# A Lab Notebook on an Antibody Against a Helical DUSAM Surface

A tyrosine stands out on this target site, an aromatic ring on a helical surface otherwise crowded with arginines, a histidine and small polar residues. The target is the DUSAM domain-containing protein from Archangiaceae, and the binder is an antibody Fv, a heavy-chain and a light-chain variable domain. Everything here, structures and outcomes alike, was computed rather than measured in a laboratory.

Target sequence: MDDRQQLAALALRVQQGYALELADDLRALLRRTAPTAALSEAETEEALKNPEGAEALMGMILSRFREAQSRFLHSMYRMTSLRDAGDLEGARQQMRDVLAVELVPQYRRMAEEQLRGLDGPAPES

Starting design, heavy and light chains: VH: QVQLVQSGAEVKKPGASVKVSCKASGYTFTDYILHWVRQAPGQRPEWMGWIIPEDGVTKYSQKFQDRVNLTRDTSASTVFMELINLRFEDTAIYYCIRADDAGPWGQGTLVTVSS VL: EIVLTQSPLSLPVTLGQPASISCRSSQDLTENSFLNYLNWFQQRPGQSPRRLIYKISNRDSGVPDRFSGSGSGTDFTLRISRVEAEDIGVYYCMQDMGTILTFGQGTRLEIK

Co-folded model of the target and the binder:
């Protein structure tokens, strides 16, 4: 189970009433995952001062990934529909719209990859 | 708990239409695309189309594009698949599927086309 | 359009023995960390398909360790290290790389 899956599973148990235990393995998990959600080291260390802060950080990390996933998935599907209809510029715009607002590095890289795929191999210059 | 719950089995005559519902729960409905596939007896599953619940944008399989319509009601967290001009070969179990890592399938809706 | 070709289509096995199922894609499947471009499904008699493996080799939640997936490029394999009676059913590979879902023909696993 990857780090995000572990964090999501833990968040669900906490929602069901299990107490969050701020042990060393959870601290390490949050330190590994927070920057991947574009959260700073300062924000992370502040949250880790107590269990309530850690719970809030966990929620924020998961929310940022959920929003990034939704944004990319919707744009990806719209892009394929536009591309198949022959509207290549409209398809490119779907990925540009993601890049205009997305902070999560993984999803920025995925959008950039899709945009390059619509342009094909780089032309000789 | 993420769930997709579909409407019950249907028996239809050739030439009729059917509308199958798929109600989502346990997640934010508009965050995920929903696919529809069908599986005729003894056959592999066959993709019919998808819908983006957020704005209703759809894509259809070329095979079904003249006969299928996907719609949604965001206030009810529900997607609908309508298939018109039913034929005997449309007898199948119809499934909704959420697109993503969690990818649950609905329980399926048997549509039987019989004279 | 991506075509997935499974072999064998019928696989009789002895309980406790290993089983392997092959899936070949007509196109090289590129990794997309968001889309689960090559997946394996199990369909027990009378039931909905159940995902076993996503993104080539990741076991879904609750899937026993005896199931594993591997492969790259155009060639992919589902392996069951020790077949159990509950494993009877049809196994499908599926791809979703182009937002269109396509399935292999299925492999029917039966006890000898």
């Amino acid at each position: 189970m990857d780090d995000r899956q572990q964090l999501a599973a833990l968040a669900l148990r906490v929602q069901q009433g299990y107490a969050l235990e701020l042990a060393d393995d959870l601290r390490a998990l949050l330190r590994r995952t927070a920057p991947t959600a574009a959260l700073s080291e300062a924000e992370t260390e502040e949250a880790l001062k107590n269990p309530e802060g850690a719970e809030a950080l966990m929620g924020m990390i998961l929310s940022r990934f959920r929003e990034a996933q939704s944004r990319f998935l919707h744009s990806m599907y719209r892009m394929t529909s536009l591309r198949d209809a022959g509207d290549l510029e409209g398809a490119r715009q779907q990925m540009r719209d993601v890049l205009a607002v997305e902070l999560v590095p993984q999803y920025r890289r995925m959008a950039e990859e899709q945009l390059r795929g619509l342009d094909g191999p780089a032309p000789e210059s | 708990q993420v769930q997709l719950v579909q409407s019950g089995a249907e028996v239809k005559k050739p030439g009729a239409s059917v509308k199958v519902s798929c109600k989502a729960s346990g997640y934010t409905f508009t965050d995920y695309i929903l696919h529809w596939v069908r599986q005729a007896p003894g056959q592999r599953p066959e993709w019919m189309g998808w819908i983006i619940p957020e704005d209703g944008v759809t894509k259809y399989s070329q095979k079904f594009q003249d006969r299928v319509n996907l719609t949604r009601d965001t206030s009810a967290s529900t997607v609908f698949m309508e298939l018109i001009n039913l034929r005997f070969e449309d007898t199948a179990i119809y499934y909704c599927i959420r697109a993503d890592d969690a990818g649950p399938w609905g329980q399926g809706t048997l549509v039987t086309v019989s004279s | 359009e991506i075509v997935l070709t499974q072999s064998p289509l019928s696989l009789p096995v002895t309980l406790g023995q290993p089983a392997s199922i092959s899936c070949r894609s007509s196109q090289d499947l590129t990794e997309n960390s968001f889309l689960n471009y090559l997946n394996w499904f199990q369909q027990r008699p009378g039931q909905s398909p159940r995902r076993l493996i996503y993104k080539i080799s990741n076991r879904d939640s609750g899937v026993p360790d005896r199931f594993s997936g591997s492969g790259s490029g155009t060639d992919f394999t589902l392996r069951i290290s020790r077949v159990e009676a509950e494993d009877i059913g049809v196994y499908y590979c599926m791809q979703d790389m182009g937002t269109i879902l396509t399935f292999g023909q299925g492999t029917r696993l039966e006890i000898k």

Numbering runs sequentially along each chain as shown. The tyrosine is the target's Tyr77. In the starting model, heavy-chain Ile33, His35, Trp50 and Ile52 packed against it, as did light-chain Thr99, and His35 also hydrogen-bonded to it. Around this center lay charged pairs: heavy-chain Glu54 and Asp55 with the target's Arg78, and heavy-chain Lys59 with its Asp84. Each variant below was built on the best design so far, which at first was this starting design.

## Heavy-chain K59R + light-chain S33N

This variant paired K59R, in CDR-H2, with S33N, in CDR-L1. It came out ahead in the prediction and became the best design so far.

Lys59 had formed a salt bridge with the target's Asp84 while sitting near the like-charged Arg83. Arg59 kept the salt bridge and added packing against Ser81 and Asp84. Light-chain residue 33 had no steady target contact before or after. The broader arginine head group may have suited this polar patch better, though the pair was tested together.

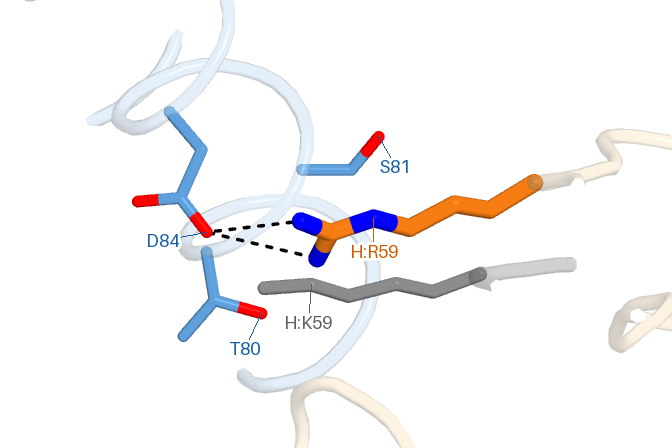
Close-up of heavy-chain K59R, old side chain gray and new one orange, with the target's Thr80, Ser81 and Asp84 in blue. Here and below, any dashes link polar atoms that lie close in one sampled model; only those that persist from model to model count as bonds in the text.

## Heavy-chain R59I

The next edit put isoleucine at the same CDR-H2 position. The predicted effect was strongly negative, so Arg59 stayed.

Arg59 had packed on the target's Ser81 and Asp84 and paired with the acid. For Ile59 the model gave no placement it could trust, so no new contacts could be read. A likely reason is charge: isoleucine fills space but cannot answer Asp84.

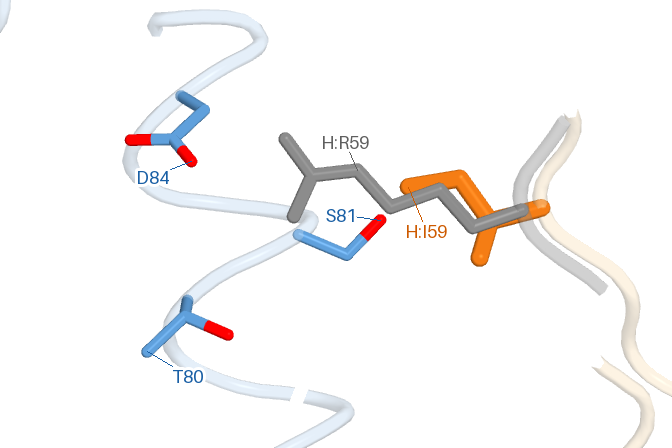
Close-up of heavy-chain R59I, the variant laid onto the earlier design's pose, with the target's Thr80, Ser81 and Asp84.

## Heavy-chain D55N

Here a CDR-H2 aspartate became asparagine, nearly the same size but uncharged. The variant was far less likely to bind, by the model, and was not carried forward.

Asp55 had held a salt bridge with the target's Arg78. With Asn55, the predicted complex was too uncertain to interpret. Since size hardly changed, the lost negative charge is the plainest inferred cause.

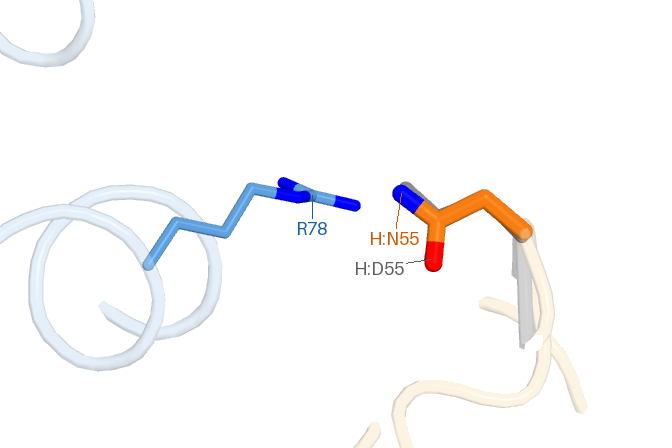
Close-up of heavy-chain D55N, the variant laid onto the earlier design's pose, with the target's Arg78.

## Heavy-chain Y32S + I33F + R59N

Two neighboring CDR-H1 residues and the CDR-H2 arginine changed at once. The combination was computed to be highly unfavorable, and the best design so far stood.

Tyr32 had made only light contact with the target's Arg66 and His74. Ile33 had packed on Leu73, His74 and Tyr77, and Arg59 on Ser81 and Asp84, with its salt bridge to the latter. None of the replacements could be located reliably. Asn59 lacks arginine's charge, which may have contributed, but the trial cannot divide the loss among the three edits.

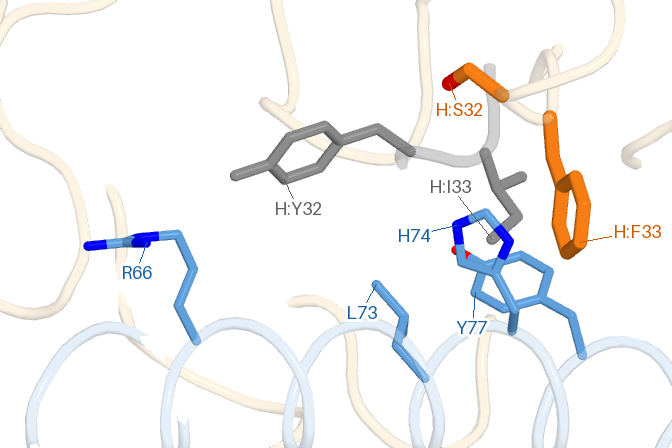
Close-up of heavy-chain I33F and Y32S, with the target's Arg66, Leu73, His74 and Tyr77.

## Heavy-chain R59P

Proline was then tried at heavy-chain position 59 on its own. It fell far behind in the prediction, leaving arginine in place.

The old contacts were again the packing on the target's Ser81 and Asp84 and the salt bridge with Asp84. No dependable arrangement emerged for Pro59. Proline is small and uncharged, so it could not have replaced that ionic pairing, a probable reason for the drop.

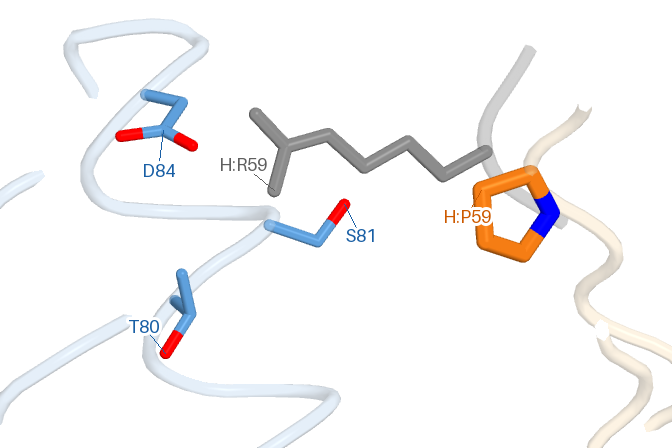
Close-up of heavy-chain R59P, with the target's Thr80, Ser81 and Asp84.

## Light-chain G98R

This edit turned to CDR-L3, giving a glycine a long, positively charged side chain. The predicted effect was positive, and Arg98 was carried into the new best design so far.

Gly98 had made a backbone hydrogen bond to the target's Thr80. Arg98 instead sat near Arg83, a like charge that would not by itself explain a gain. Elsewhere, light-chain Phe34 now packed on the target's Leu73 and Thr99 on its Tyr77, while light-chain Asp96 lost a hydrogen bond to Tyr77. The added nonpolar packing may have outweighed the losses.

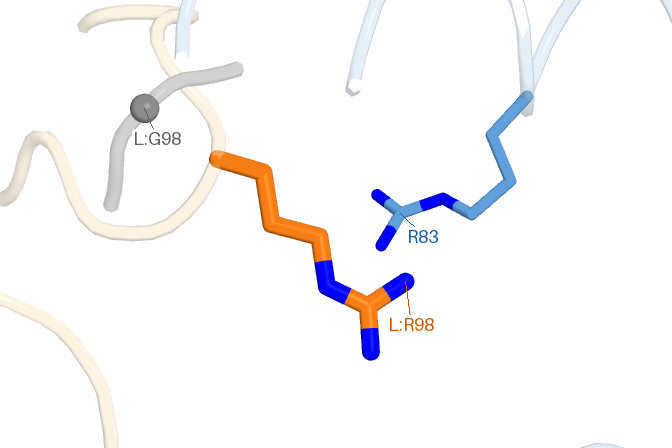
Close-up of light-chain G98R, the old binder laid onto the new pose, with the target's Arg83.

## Heavy-chain R59V + D100G

Valine replaced the CDR-H2 arginine while glycine replaced an aspartate in CDR-H3. Together they were predicted to be much worse, and neither was kept.

Arg59 had been the substantial contact, packing on the target's Ser81 and Asp84 and pairing with Asp84; Asp100 had only brushed Gln69. The model settled on no credible position for either new residue. Valine, like isoleucine, has no charge to offer Asp84, which could account for much of the result, although D100G was not separated out.

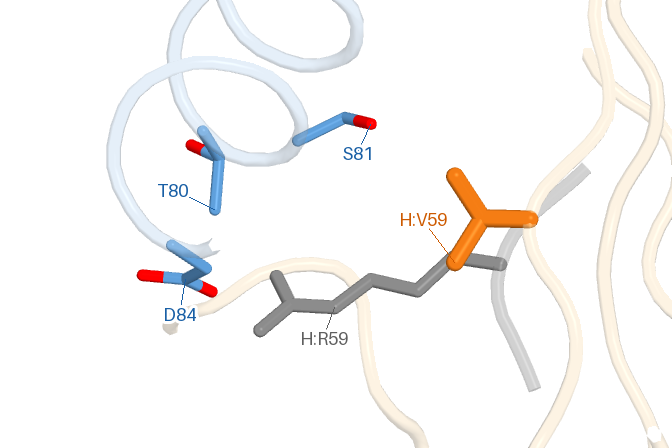
Close-up of heavy-chain R59V, with the target's Thr80, Ser81 and Asp84.

## Heavy-chain R59K + light-chain T99A + I100V

Lysine returned to heavy-chain position 59, alongside two trimmed side chains in CDR-L3. This variant came out behind in the prediction and was set aside.

Lys59 kept the salt bridge with the target's Asp84 but lost arginine's packing on Ser81 and Asp84. Ala99 still packed on Tyr77 but no longer on Thr80, and residue 100 had no steady contact either way. Light-chain Phe34 also lost its packing on Leu73. Reduced packing fits the decline, but its source among the edits was unresolved.

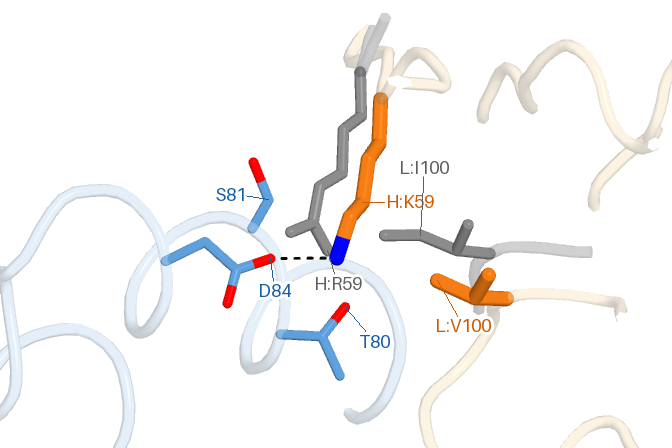
Close-up of heavy-chain R59K and light-chain I100V, with the target's Thr80, Ser81 and Asp84.

## Heavy-chain Y32W + E54L + D100Y

These edits placed larger aromatics in CDR-H1 and CDR-H3 and swapped a CDR-H2 acid for leucine. The predicted effect was neutral, about level with the best design so far, which was left unchanged.

Leu54 kept the packing on the target's His74 but gave up Glu54's salt bridge with Arg78. Tyr100 packed on Gln69 and Leu73, where Asp100 had hardly reached Gln69. Trp32 remained a glancing contact, and heavy-chain Trp50 lost its packing on Ser81. New aromatic contact may have offset the missing charge pair.

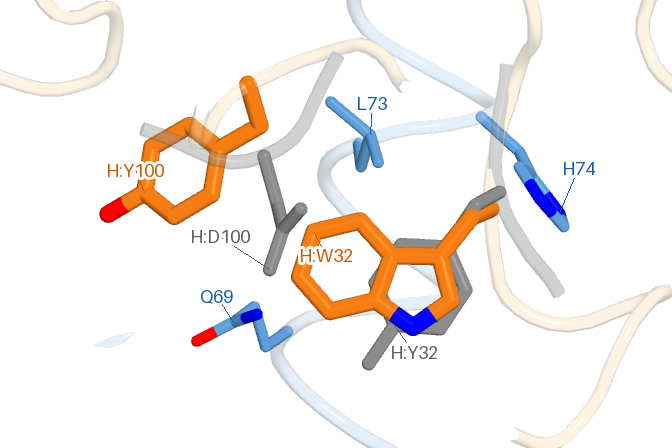
Close-up of heavy-chain D100Y and Y32W, with the target's Gln69, Leu73 and His74.

## Heavy-chain W50M

A CDR-H2 tryptophan became methionine, still nonpolar but no longer aromatic. The change was computed to be severely unfavorable, and Trp50 remained.

Trp50 had packed on the target's Tyr77 and Ser81. Met50 came with no pose firm enough to compare. Losing a broad aromatic surface beside Tyr77 is a reasonable explanation.

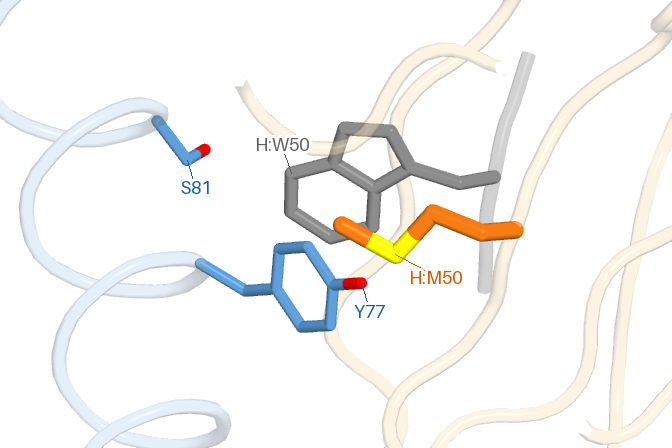
Close-up of heavy-chain W50M, with the target's Tyr77 and Ser81.

## Heavy-chain R59K

This time lysine replaced the CDR-H2 arginine alone. The variant was less likely to bind, by the model, and arginine was retained.

The salt bridge with the target's Asp84 survived, while the packing on Ser81 and Asp84 disappeared. Positive charge therefore seemed useful but not sufficient for the best result; arginine's larger head group probably supplied the rest.

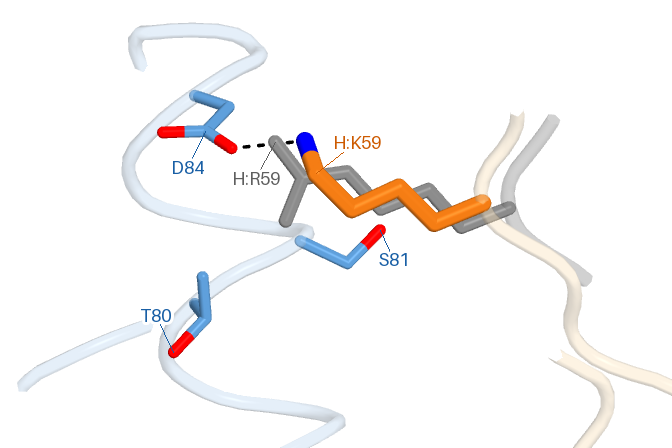
Close-up of heavy-chain R59K, with the target's Thr80, Ser81 and Asp84.

## Heavy-chain R59K + light-chain R98Q + T99G

The same lysine edit was joined by two CDR-L3 changes, one removing a charge and the other a side chain. The predicted effect was sharply negative, and the best design so far held.

Before the edits, light-chain Arg98 lay near the target's Arg83, and Thr99 packed on Tyr77 and Thr80. Afterward, no edited residue had a trustworthy position. Because R59K alone had cost less, the CDR-L3 pair probably added to the damage, perhaps through lost packing at position 99, but the two were not tested apart.

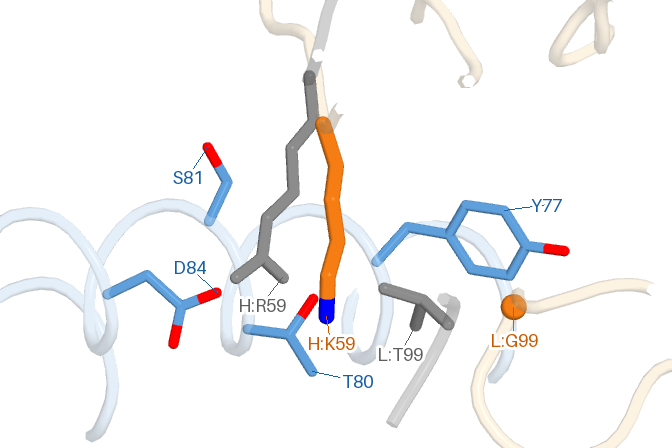
Close-up of heavy-chain R59K and light-chain T99G, with the target's Tyr77, Thr80, Ser81 and Asp84.

## Heavy-chain E54I

Isoleucine replaced the CDR-H2 glutamate, with nothing else altered. The variant ranked far behind in the prediction, so Glu54 stayed.

Glu54 had packed on the target's His74 and formed a salt bridge with Arg78; Ile54 only grazed both. Losing charge and packing together may explain the fall. Leu54 had kept the His74 packing, in a variant that also had new aromatic contacts.

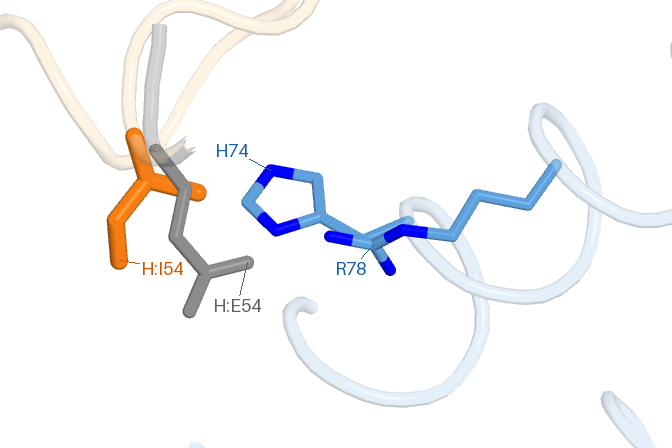
Close-up of heavy-chain E54I, with the target's His74 and Arg78.

## Heavy-chain D31N + V57T + A102G

This variant changed one residue in each heavy-chain CDR. It was computed to be favorable and became the new best design so far.

Asp31 had made a backbone hydrogen bond to the target's Ser70. Asn31 kept it, added another to His74 and packed on Ser70. Thr57 touched Arg78 only lightly, and residue 102 had no steady contact before or after. Glu54 gained a hydrogen bond to His74, while heavy-chain Thr30 lost its own and light-chain Phe34 left Met110. The extra polar contacts around His74 may have helped, but no single edit can claim the gain.

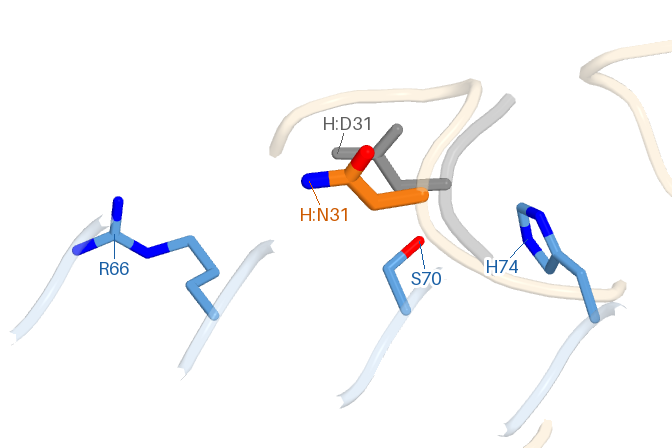
Close-up of heavy-chain D31N, with the target's Arg66, Ser70 and His74.

## The final design

The overall best was this last variant, carrying heavy-chain D31N, V57T, K59R and A102G with light-chain S33N and G98R. It was predicted to be far better than the starting design, with a confidently modeled interface.

Final design, heavy and light chains: VH: QVQLVQSGAEVKKPGASVKVSCKASGYTFTNYILHWVRQAPGQRPEWMGWIIPEDGTTRYSQKFQDRVNLTRDTSASTVFMELINLRFEDTAIYYCIRADDGGPWGQGTLVTVSS VL: EIVLTQSPLSLPVTLGQPASISCRSSQDLTENNFLNYLNWFQQRPGQSPRRLIYKISNRDSGVPDRFSGSGSGTDFTLRISRVEAEDIGVYYCMQDMRTILTFGQGTRLEIK

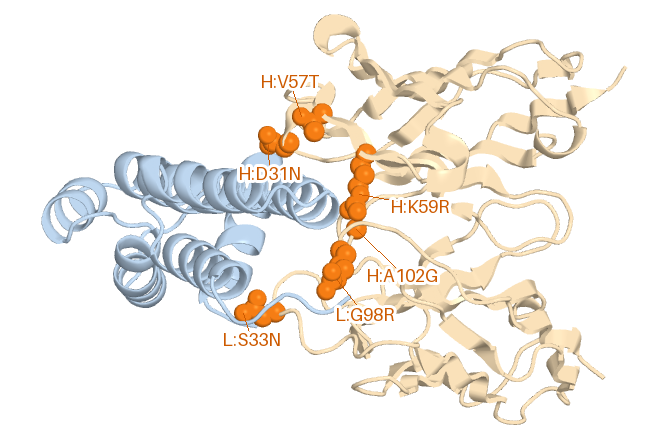
The whole final complex, target pale blue and binder pale orange, with side chains that differ from the start shown as orange spheres.

## What this target wants from a binder

The predictions favor an aromatic center with charged partners around it. Heavy-chain Trp50 should stay large and aromatic against the target's Tyr77 and Ser81; methionine fared far worse. Ile33, His35 and Ile52 also line this center, but none was tested alone.

At heavy-chain position 59, the predictions favor arginine, which both pairs with the target's Asp84 and packs beside it. Lysine is a weaker substitute, and isoleucine and proline are best avoided; valine and asparagine also failed, though only in combinations. Position 55 calls for a negative charge facing Arg78, since asparagine was not enough. Glutamate is the safer choice at position 54: isoleucine did badly, while leucine held level only alongside two added aromatics.

On the light chain, arginine at position 98 is favored over glycine, though its contacts only partly explain why: in the final model it sits near Arg83 but also pairs with Asp84. Thr99 is worth keeping for its packing on Tyr77 and Thr80, and Phe34 for its nonpolar contact with Phe72, Leu73 and Met76, although neither was isolated. Asparagine at heavy-chain position 31 is promising on the same terms. Above all, the predictions advise against trading the charges that face Arg78 and Asp84 for neutral side chains without new contacts to compensate.